Student: What is the target, and where does the binder sit?

Tutor: It is a putative zinc ribbon domain-containing protein from a Flavobacteriales bacterium. The site combines a helical stretch, rich in aromatic and basic residues, with nearby loops. All structures and binding effects here are computed, not measured.

Student: The target sequence is: MGLEKFCQSCMLPKDHEMFEKGTEQDGTENGSYCKLCYVEGEFTQQETIKSAKDMQSFVKGVLKKQGVGKVKRWFYTIGIPRLERWNKN

The starting nanobody is: EVQLVESGGGLVQPGRSLTLSCAASGFTFSTALMGWYRQAPGKQRELVAAIGRGRSAYADSVKGRFTISRDNAKNSIYLQMNSLRPEDTALYYCAAFLDEYGDDYEYWGQGTQVTVSS

Backbone model:
């Protein structure tokens, strides 16, 4: 069951049309995260997105604005807490 | 046009197992997000499991006990229900969540009754 196929912050699939790799501070790419989540070595929106629950709510909100139904919003976001960014010791 | 036909429900004792089946037609099956709802008397319908391309998801109340699976050759999904409890008693509906020209549509069948009682 390959969670590595997704952005390890927001669960955007790496084969999605909109996926672009995040970047480190020196400009090199980080393939674990998408560009929306990780730029120049730092996670974006850290003041409002501090937990997996915050990210789930944020992503559900984005999907809702795009017209995605409630079940699909749940399906695409329920795995977020198990991603590398959020599954800390 | 979209048809979802559930089967496999019944009366079972706590701790036993059942497998529900859902035969689907009228849409492109292999790419659809599909799942199982359940609704107990006097309760709101809840989604218990869903399966898409390459992954499955479960409600917390059934994790570790229920397994959803898909057979594209038979245009069918299944729900394997193990370690059944009285609180699993409900009418179980197969559901399909289809995109049609940017709109989400939800379809479900007639349901199959699962009753868990000693």
């Amino acid at each position: 069951m390959g969670l590595e196929k997704f952005c390890q912050s927001c669960m955007l699939p790496k084969d999605h049309e909109m996926f672009e790799k995040g970047t480190e501070q020196d400009g090199t790419e980080n393939g674990s995260y998408c560009k929306l989540c990780y730029v120049e070595g730092e996670f974006t929106q850290q003041e409002t997105i501090k937990s997996a629950k915050d990210m789930q709510s944020f992503v559900k909100g984005v999907l809702k604005k795009q017209g995605v139904g409630k079940v699909k919003r749940w399906f695409y976001t329920i795995g977020i807490p198990r991603l590398e960014r959020w599954n800390k010791n | 046009e979209v048809q979802l036909v559930e089967s496999g429900g019944g009366l079972v004792q706590p701790g036993r197992s059942l497998t529900l089946s859902c035969a689907a037609s009228g849409f492109t099956f292999s790419t659809a997000l599909m799942g199982w709802y359940r609704q107990a008397p006097g309760k709101q319908r809840e989604l218990v499991a869903a399966i898409g391309r390459g992954r499955s998801a479960y409600a917390d109340s059934v994790k570790g006990r229920f397994t959803i699976s898909r057979d594209n050759a038979k245009n069918s999904i299944y729900l394997q229900m193990n370690s059944l409890r009285p609180e699993d008693t409900a009418l179980y509906y197969c559901a399909a969540f289809l995109d049609e020209y940017g709109d989400d549509y939800e379809y479900w069948g007639q349901g199959t009754q699962v009753t868990v009682s000693s």

How do they meet?

Tutor: Numbering runs sequentially along each chain, not by an antibody scheme. The binder's Leu33, Leu47, Ala50 and Ala57 gather around target Trp74 and Phe75. In CDR2, Arg55 reaches target Phe6 and Met11. In CDR3, Phe97 rests on target Val71, and Asp104 forms a salt bridge with target Lys72.

Student: Is the Thr31Asn/Leu33Tyr/Gly54Arg/Tyr58Ser variant a stronger binder?

Tutor: No, it is predicted to be weaker. Binder Leu33 normally lies against target Lys72 and Phe75, but this candidate cannot be placed reliably, so contacts cannot explain the loss.

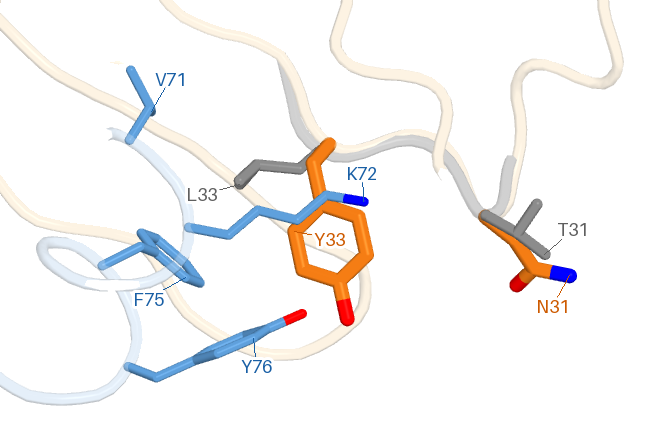
Leu33Tyr/Thr31Asn is overlaid on the earlier pose, with old side chains gray, new ones orange, and target Val71, Lys72, Phe75 and Tyr76 blue. Each close-up shows one of several predicted models, with close polar atoms joined by dashes; a bond that most other predictions lack is treated as absent in the text.

Student: Does Ile51Val/Gly54Leu strengthen binding?

Tutor: Yes, predicted binding strengthens, and this becomes the parent for further substitutions. Binder position 51 still only grazes target Phe75, but Leu54 reaches target Phe6, which glycine does not. That hydrophobic contact probably helps, though it is not tested alone.

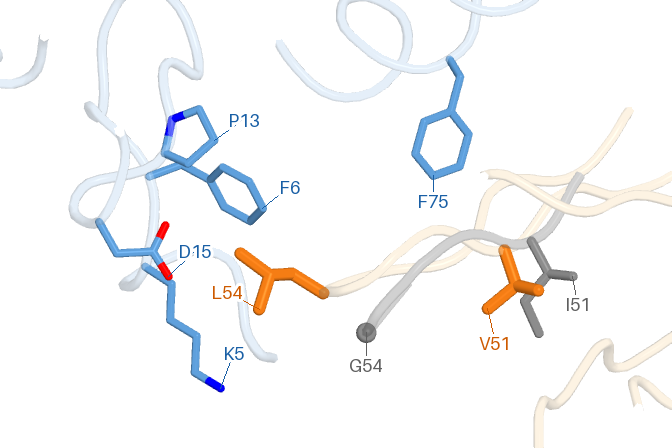
Gly54Leu/Ile51Val is shown with target Lys5, Phe6 and Phe75.

Student: How would you characterise Phe97Met/Asp99Glu?

Tutor: Impaired binding is predicted. Binder position 97 still touches target Val71, and 99 stays marginal to target Lys72, so the contacts leave this unexplained.

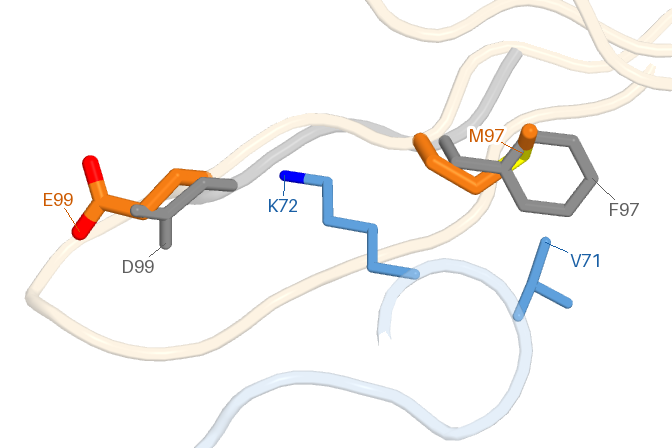
Phe97Met/Asp99Glu appears beside target Val71 and Lys72.

Student: Is Arg53Ser/Phe97Asp a stronger binder?

Tutor: No, it is modelled as weaker. Binder Asp97 gains a salt bridge to target Lys72 but gives up the ring's contact with Val71, while Ser53 loses arginine's bridge to target Asp15. The new charge pair apparently cannot cover the losses.

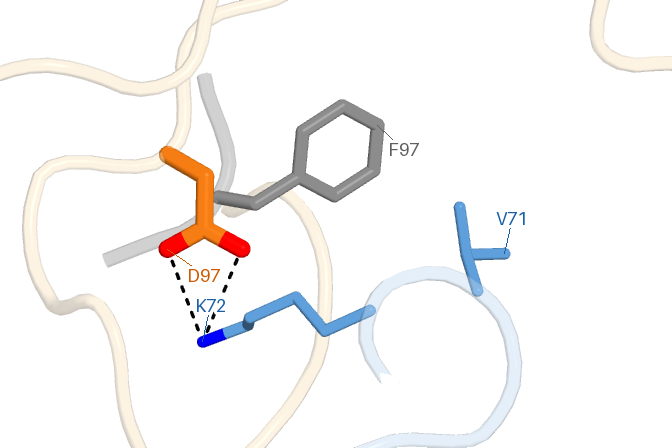
Phe97Asp is shown with target Val71 and Lys72.

Student: Does Arg55Phe strengthen binding?

Tutor: Yes, computed binding strengthens, making this the parent. Arginine touches target Phe6, Met11 and Phe75 and hydrogen-bonds to the Phe75 backbone. Phenylalanine forfeits that bond but nestles among target Met1, Leu3, Met11, Phe75, Ile78 and Gly79. This largely nonpolar pocket seems to suit a ring better than a charge.

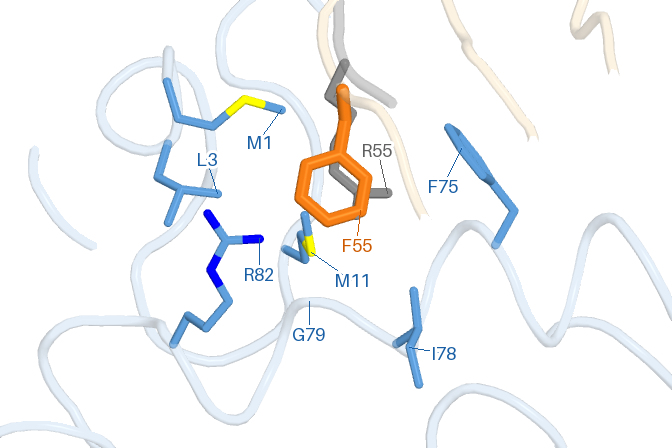
Arg55Phe appears among target Met1, Leu3, Met11, Phe75, Ile78 and Gly79.

Student: What is the outcome of Val51Ile?

Tutor: Essentially unchanged predicted binding, so the parent keeps valine. Either side chain only brushes target Phe75.

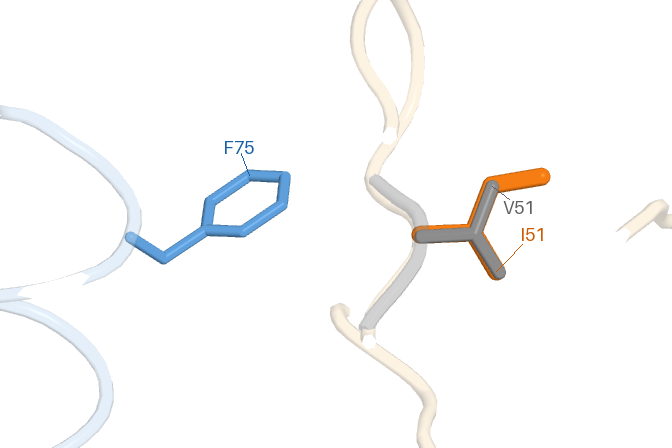
Val51Ile is shown beside target Phe75.

Student: Is Gly52Ala/Phe55Trp/Ala57Tyr/Phe97Trp a stronger binder?

Tutor: No, it is predicted to be far weaker. Binder Ala52 gains contact with target Phe75, and the enlarged residues at 57 and 97 keep their partners. Trp55 gains target Phe6 but loses Met1, Leu3 and Ile78, and binder Asp104 loses its salt bridge. The combined bulk may fit poorly.

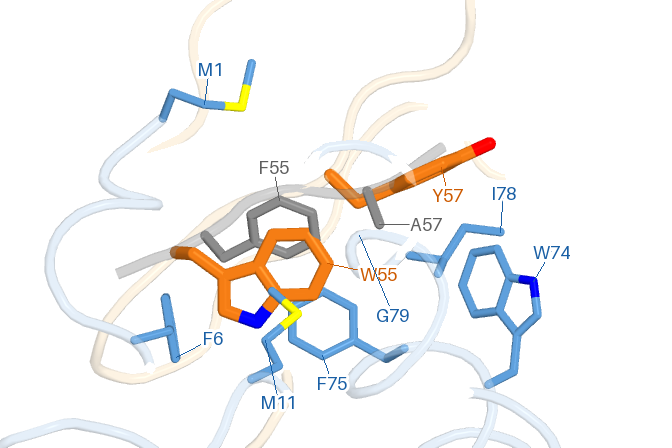
Phe55Trp/Ala57Tyr appears with target Phe6, Met11, Trp74 and Phe75.

Student: Does Leu33Met/Val51Ile strengthen binding?

Tutor: No, modelled binding stays about the same. Methionine meets target Lys72 and Phe75 just as leucine does, and binder position 51 remains peripheral.

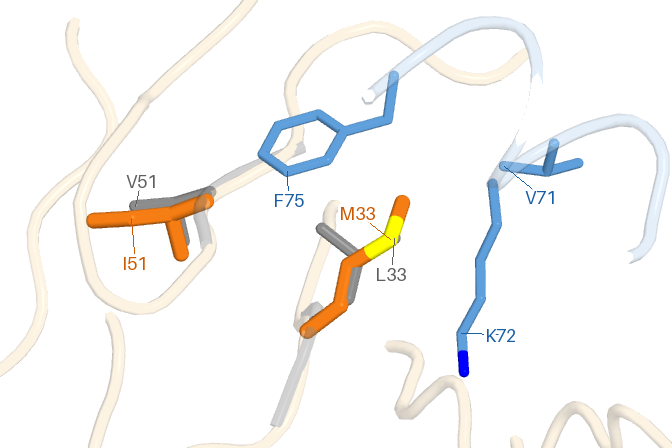
Leu33Met/Val51Ile is shown with target Val71, Lys72 and Phe75.

Student: How would you characterise Ser56Leu?

Tutor: Greatly impaired binding is predicted. The serine only skims target Met1 and Phe75, and the candidate has no dependable pose. CDR2 may need a small or polar residue here, but the contacts give no explanation.

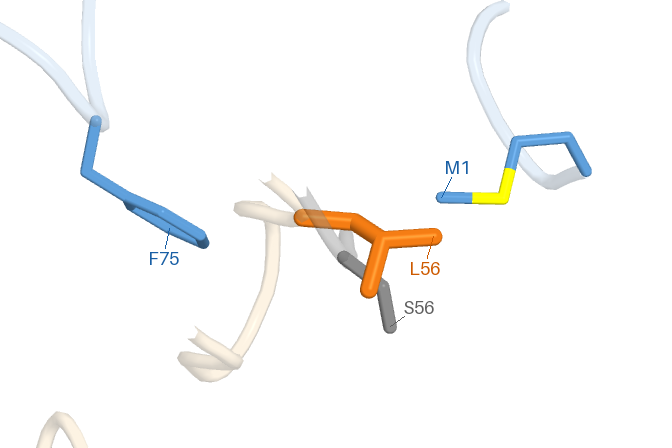
Ser56Leu is overlaid on the earlier pose beside target Met1 and Phe75.

Student: Is Phe55Ile/Asp104Gln a stronger binder?

Tutor: No, it is expected to be weaker. Binder Ile55 reaches only target Phe6 and Phe75. Neutral Gln104 touches target Val68 but loses the bonds to Gly69 and Lys72, although binder Asp99 takes over the salt bridge. Either substitution could be responsible.

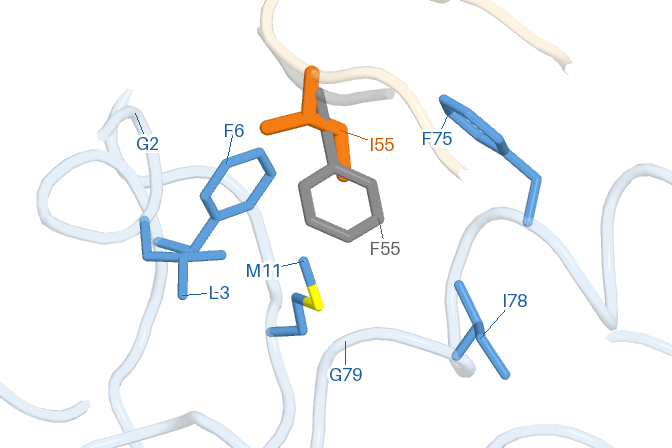
Phe55Ile appears among target Leu3, Phe6, Met11, Phe75 and Ile78.

Student: Does Leu33Val/Leu54Gly/Phe97Glu/Leu98Ile strengthen binding?

Tutor: No, predicted binding gets much weaker. The pose shifts, with binder Glu97 hydrogen-bonding to the target backbone from Lys70 to Lys72. Meanwhile, binder position 33 loses target Phe75, position 54 loses Lys5 and Phe6, and position 55 loses Leu3 and Met11. The new bonds seem a poor exchange for that packing.

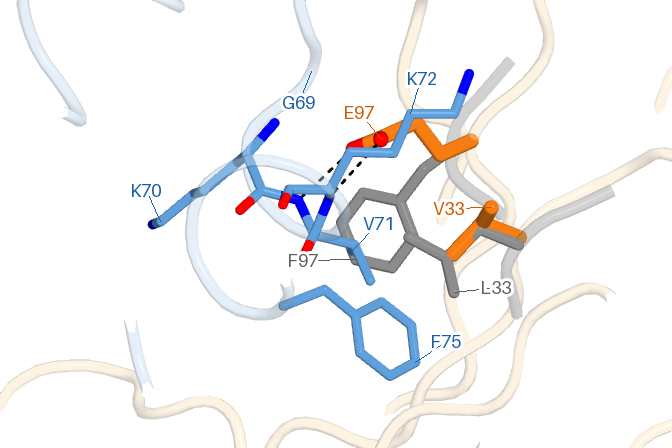
Phe97Glu/Leu33Val is shown near target Gly69, Lys70, Val71, Lys72 and Phe75, with the old binder overlaid on the new pose.

Student: What is the outcome of Ala50Tyr/Phe55Tyr/Ser56Thr/Phe97Asn?

Tutor: Impaired binding, as modelled. Binder Tyr50 adds contact with target Val71, and Tyr55 hydrogen-bonds to the backbone of target Gly79. However, Asn97 trades target Val71 for a hydrogen bond to Lys72, and binder Asp104 loses its bonds. Extra hydrogen bonds do not guarantee a better interface.

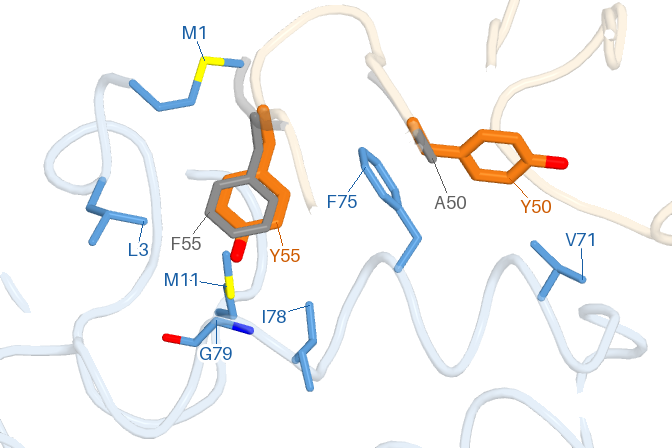
Phe55Tyr/Ala50Tyr appears with target Met11, Val71, Phe75 and Gly79.

Student: Is Arg53Tyr/Glu106Met a stronger binder?

Tutor: No, it is computed to be far weaker. Neither new residue holds a target contact. Binder Arg53's salt bridge to target Asp15 disappears, as do Asp104's bonds to target Gly69 and Lys72. Losing the arginine's charge pairing plausibly contributes.

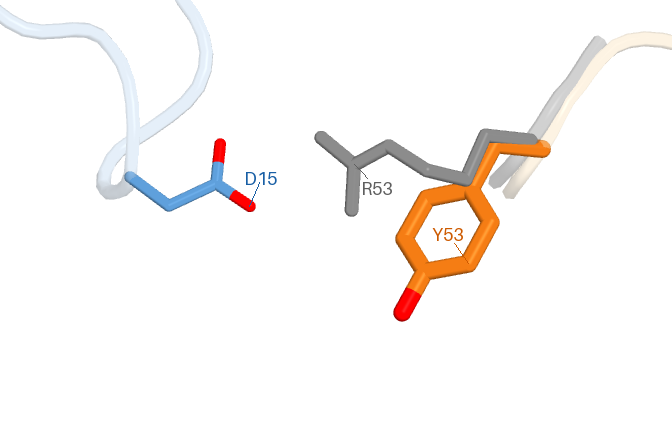
Arg53Tyr is shown with target Asp15.

Student: Does Leu33Met alone strengthen binding?

Tutor: No, predicted binding stays about the same. Both hydrophobic side chains lie against target Lys72 and Phe75, and they appear interchangeable here.

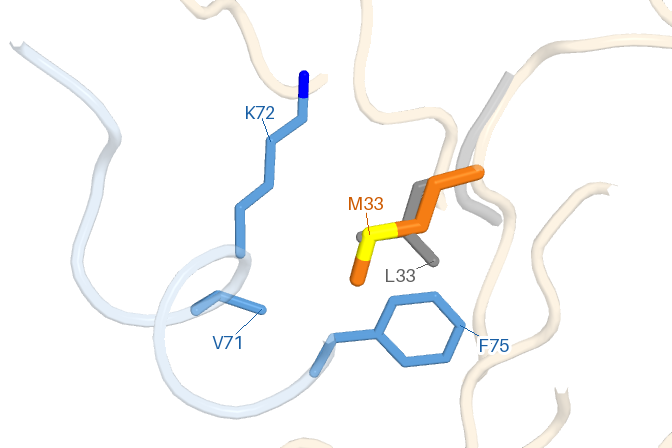
Leu33Met appears beside target Val71, Lys72 and Phe75.

Student: How would you characterise Phe55Asp?

Tutor: Impaired binding is predicted. Aspartate touches only target Phe6 and Phe75, abandoning most of the ring's partners. It is probably too short and too polar for this pocket.

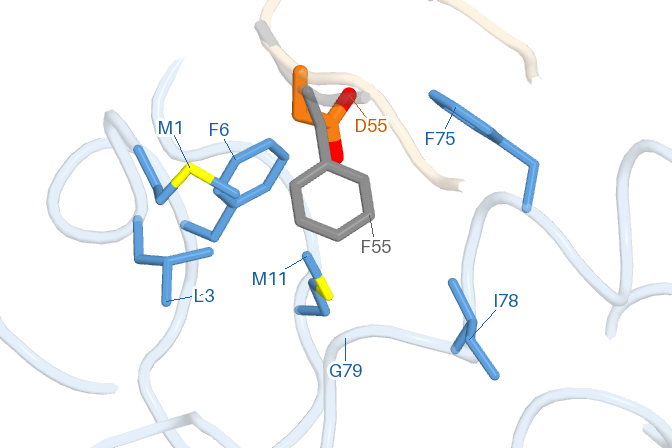
Phe55Asp is shown among target Leu3, Phe6, Met11, Phe75 and Ile78.

Student: Is Tyr105Glu a stronger binder?

Tutor: No, it is expected to bind about as well. Neither residue engages the target steadily. Binder Asp104 loses its bonds, while the backbones of Asp99 and Glu100 bond to target Lys72 and Tyr76 respectively, perhaps compensating.

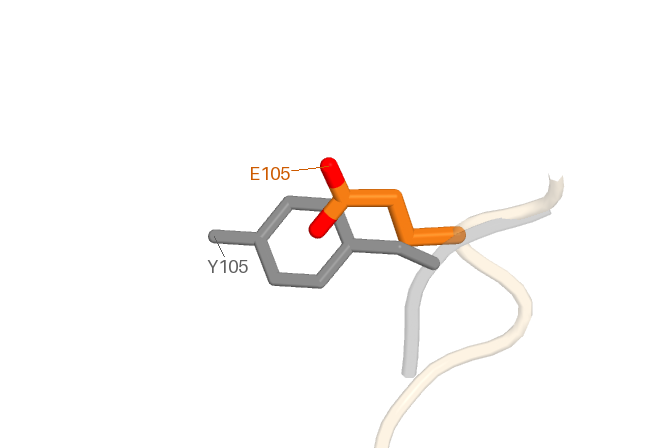
Tyr105Glu is shown with no target residue close enough to draw.

Student: Does Leu33Met/Val51Ile/Tyr58Ser/Tyr105Glu strengthen binding?

Tutor: Yes, predicted binding strengthens, and this becomes the parent. Binder Met33 keeps leucine's partners, Ile51 now meets target Met1, Ser58 only grazes target Trp74 as tyrosine does, and Glu105 stays unengaged. Target Lys72 gains contact with binder Phe97 and hydrogen bonds from the Asp99 and Glu100 backbones. Three substitutions are neutral alone, so the gain may come from Tyr58Ser or from the combination.

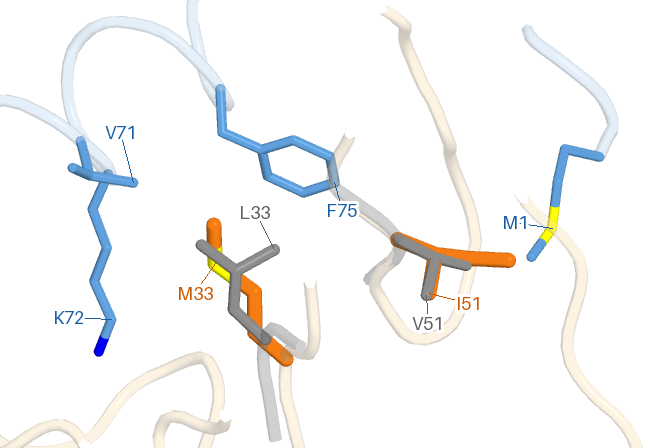
Leu33Met/Val51Ile appears with target Met1, Val71, Lys72 and Phe75.

Student: Which design is best overall?

Tutor: That one, carrying Leu33Met/Gly54Leu/Arg55Phe/Tyr58Ser/Tyr105Glu, with position 51 back to isoleucine. It is predicted to bind far better than the start, with moderate confidence in its interface.

Its sequence is: EVQLVESGGGLVQPGRSLTLSCAASGFTFSTAMMGWYRQAPGKQRELVAAIGRLFSASADSVKGRFTISRDNAKNSIYLQMNSLRPEDTALYYCAAFLDEYGDDEEYWGQGTQVTVSS

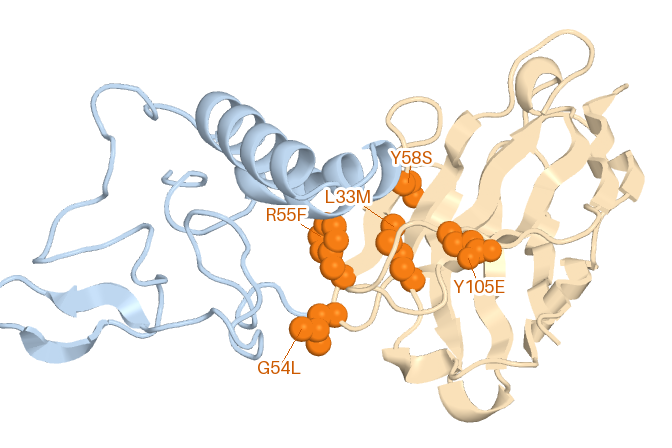
The whole final complex shows the target pale blue, the binder pale orange, and side chains that differ from the start as orange spheres.

Student: What does this target want from a binder?

Tutor: The predictions favor hydrophobic coverage of target Phe75 and the neighbouring loops. The clearest case is phenylalanine at binder position 55, which beats both arginine and aspartate. Around it, they favor Leu54 against target Lys5 and Phe6, and leucine or methionine at 33, while binder Leu47, Ala50 and Ala57 cover target Trp74 and Phe75.

They also favor keeping binder Arg53 opposite target Asp15 and binder Phe97 on target Val71, though both are only changed alongside other residues. Target Lys72 is met by CDR3 backbone groups and binder Asp104, whose salt bridge appears replaceable. The predictions argue against charge at binder position 55, leucine at 56, enlarging several interface residues at once, and trading hydrophobic packing for polar bonds.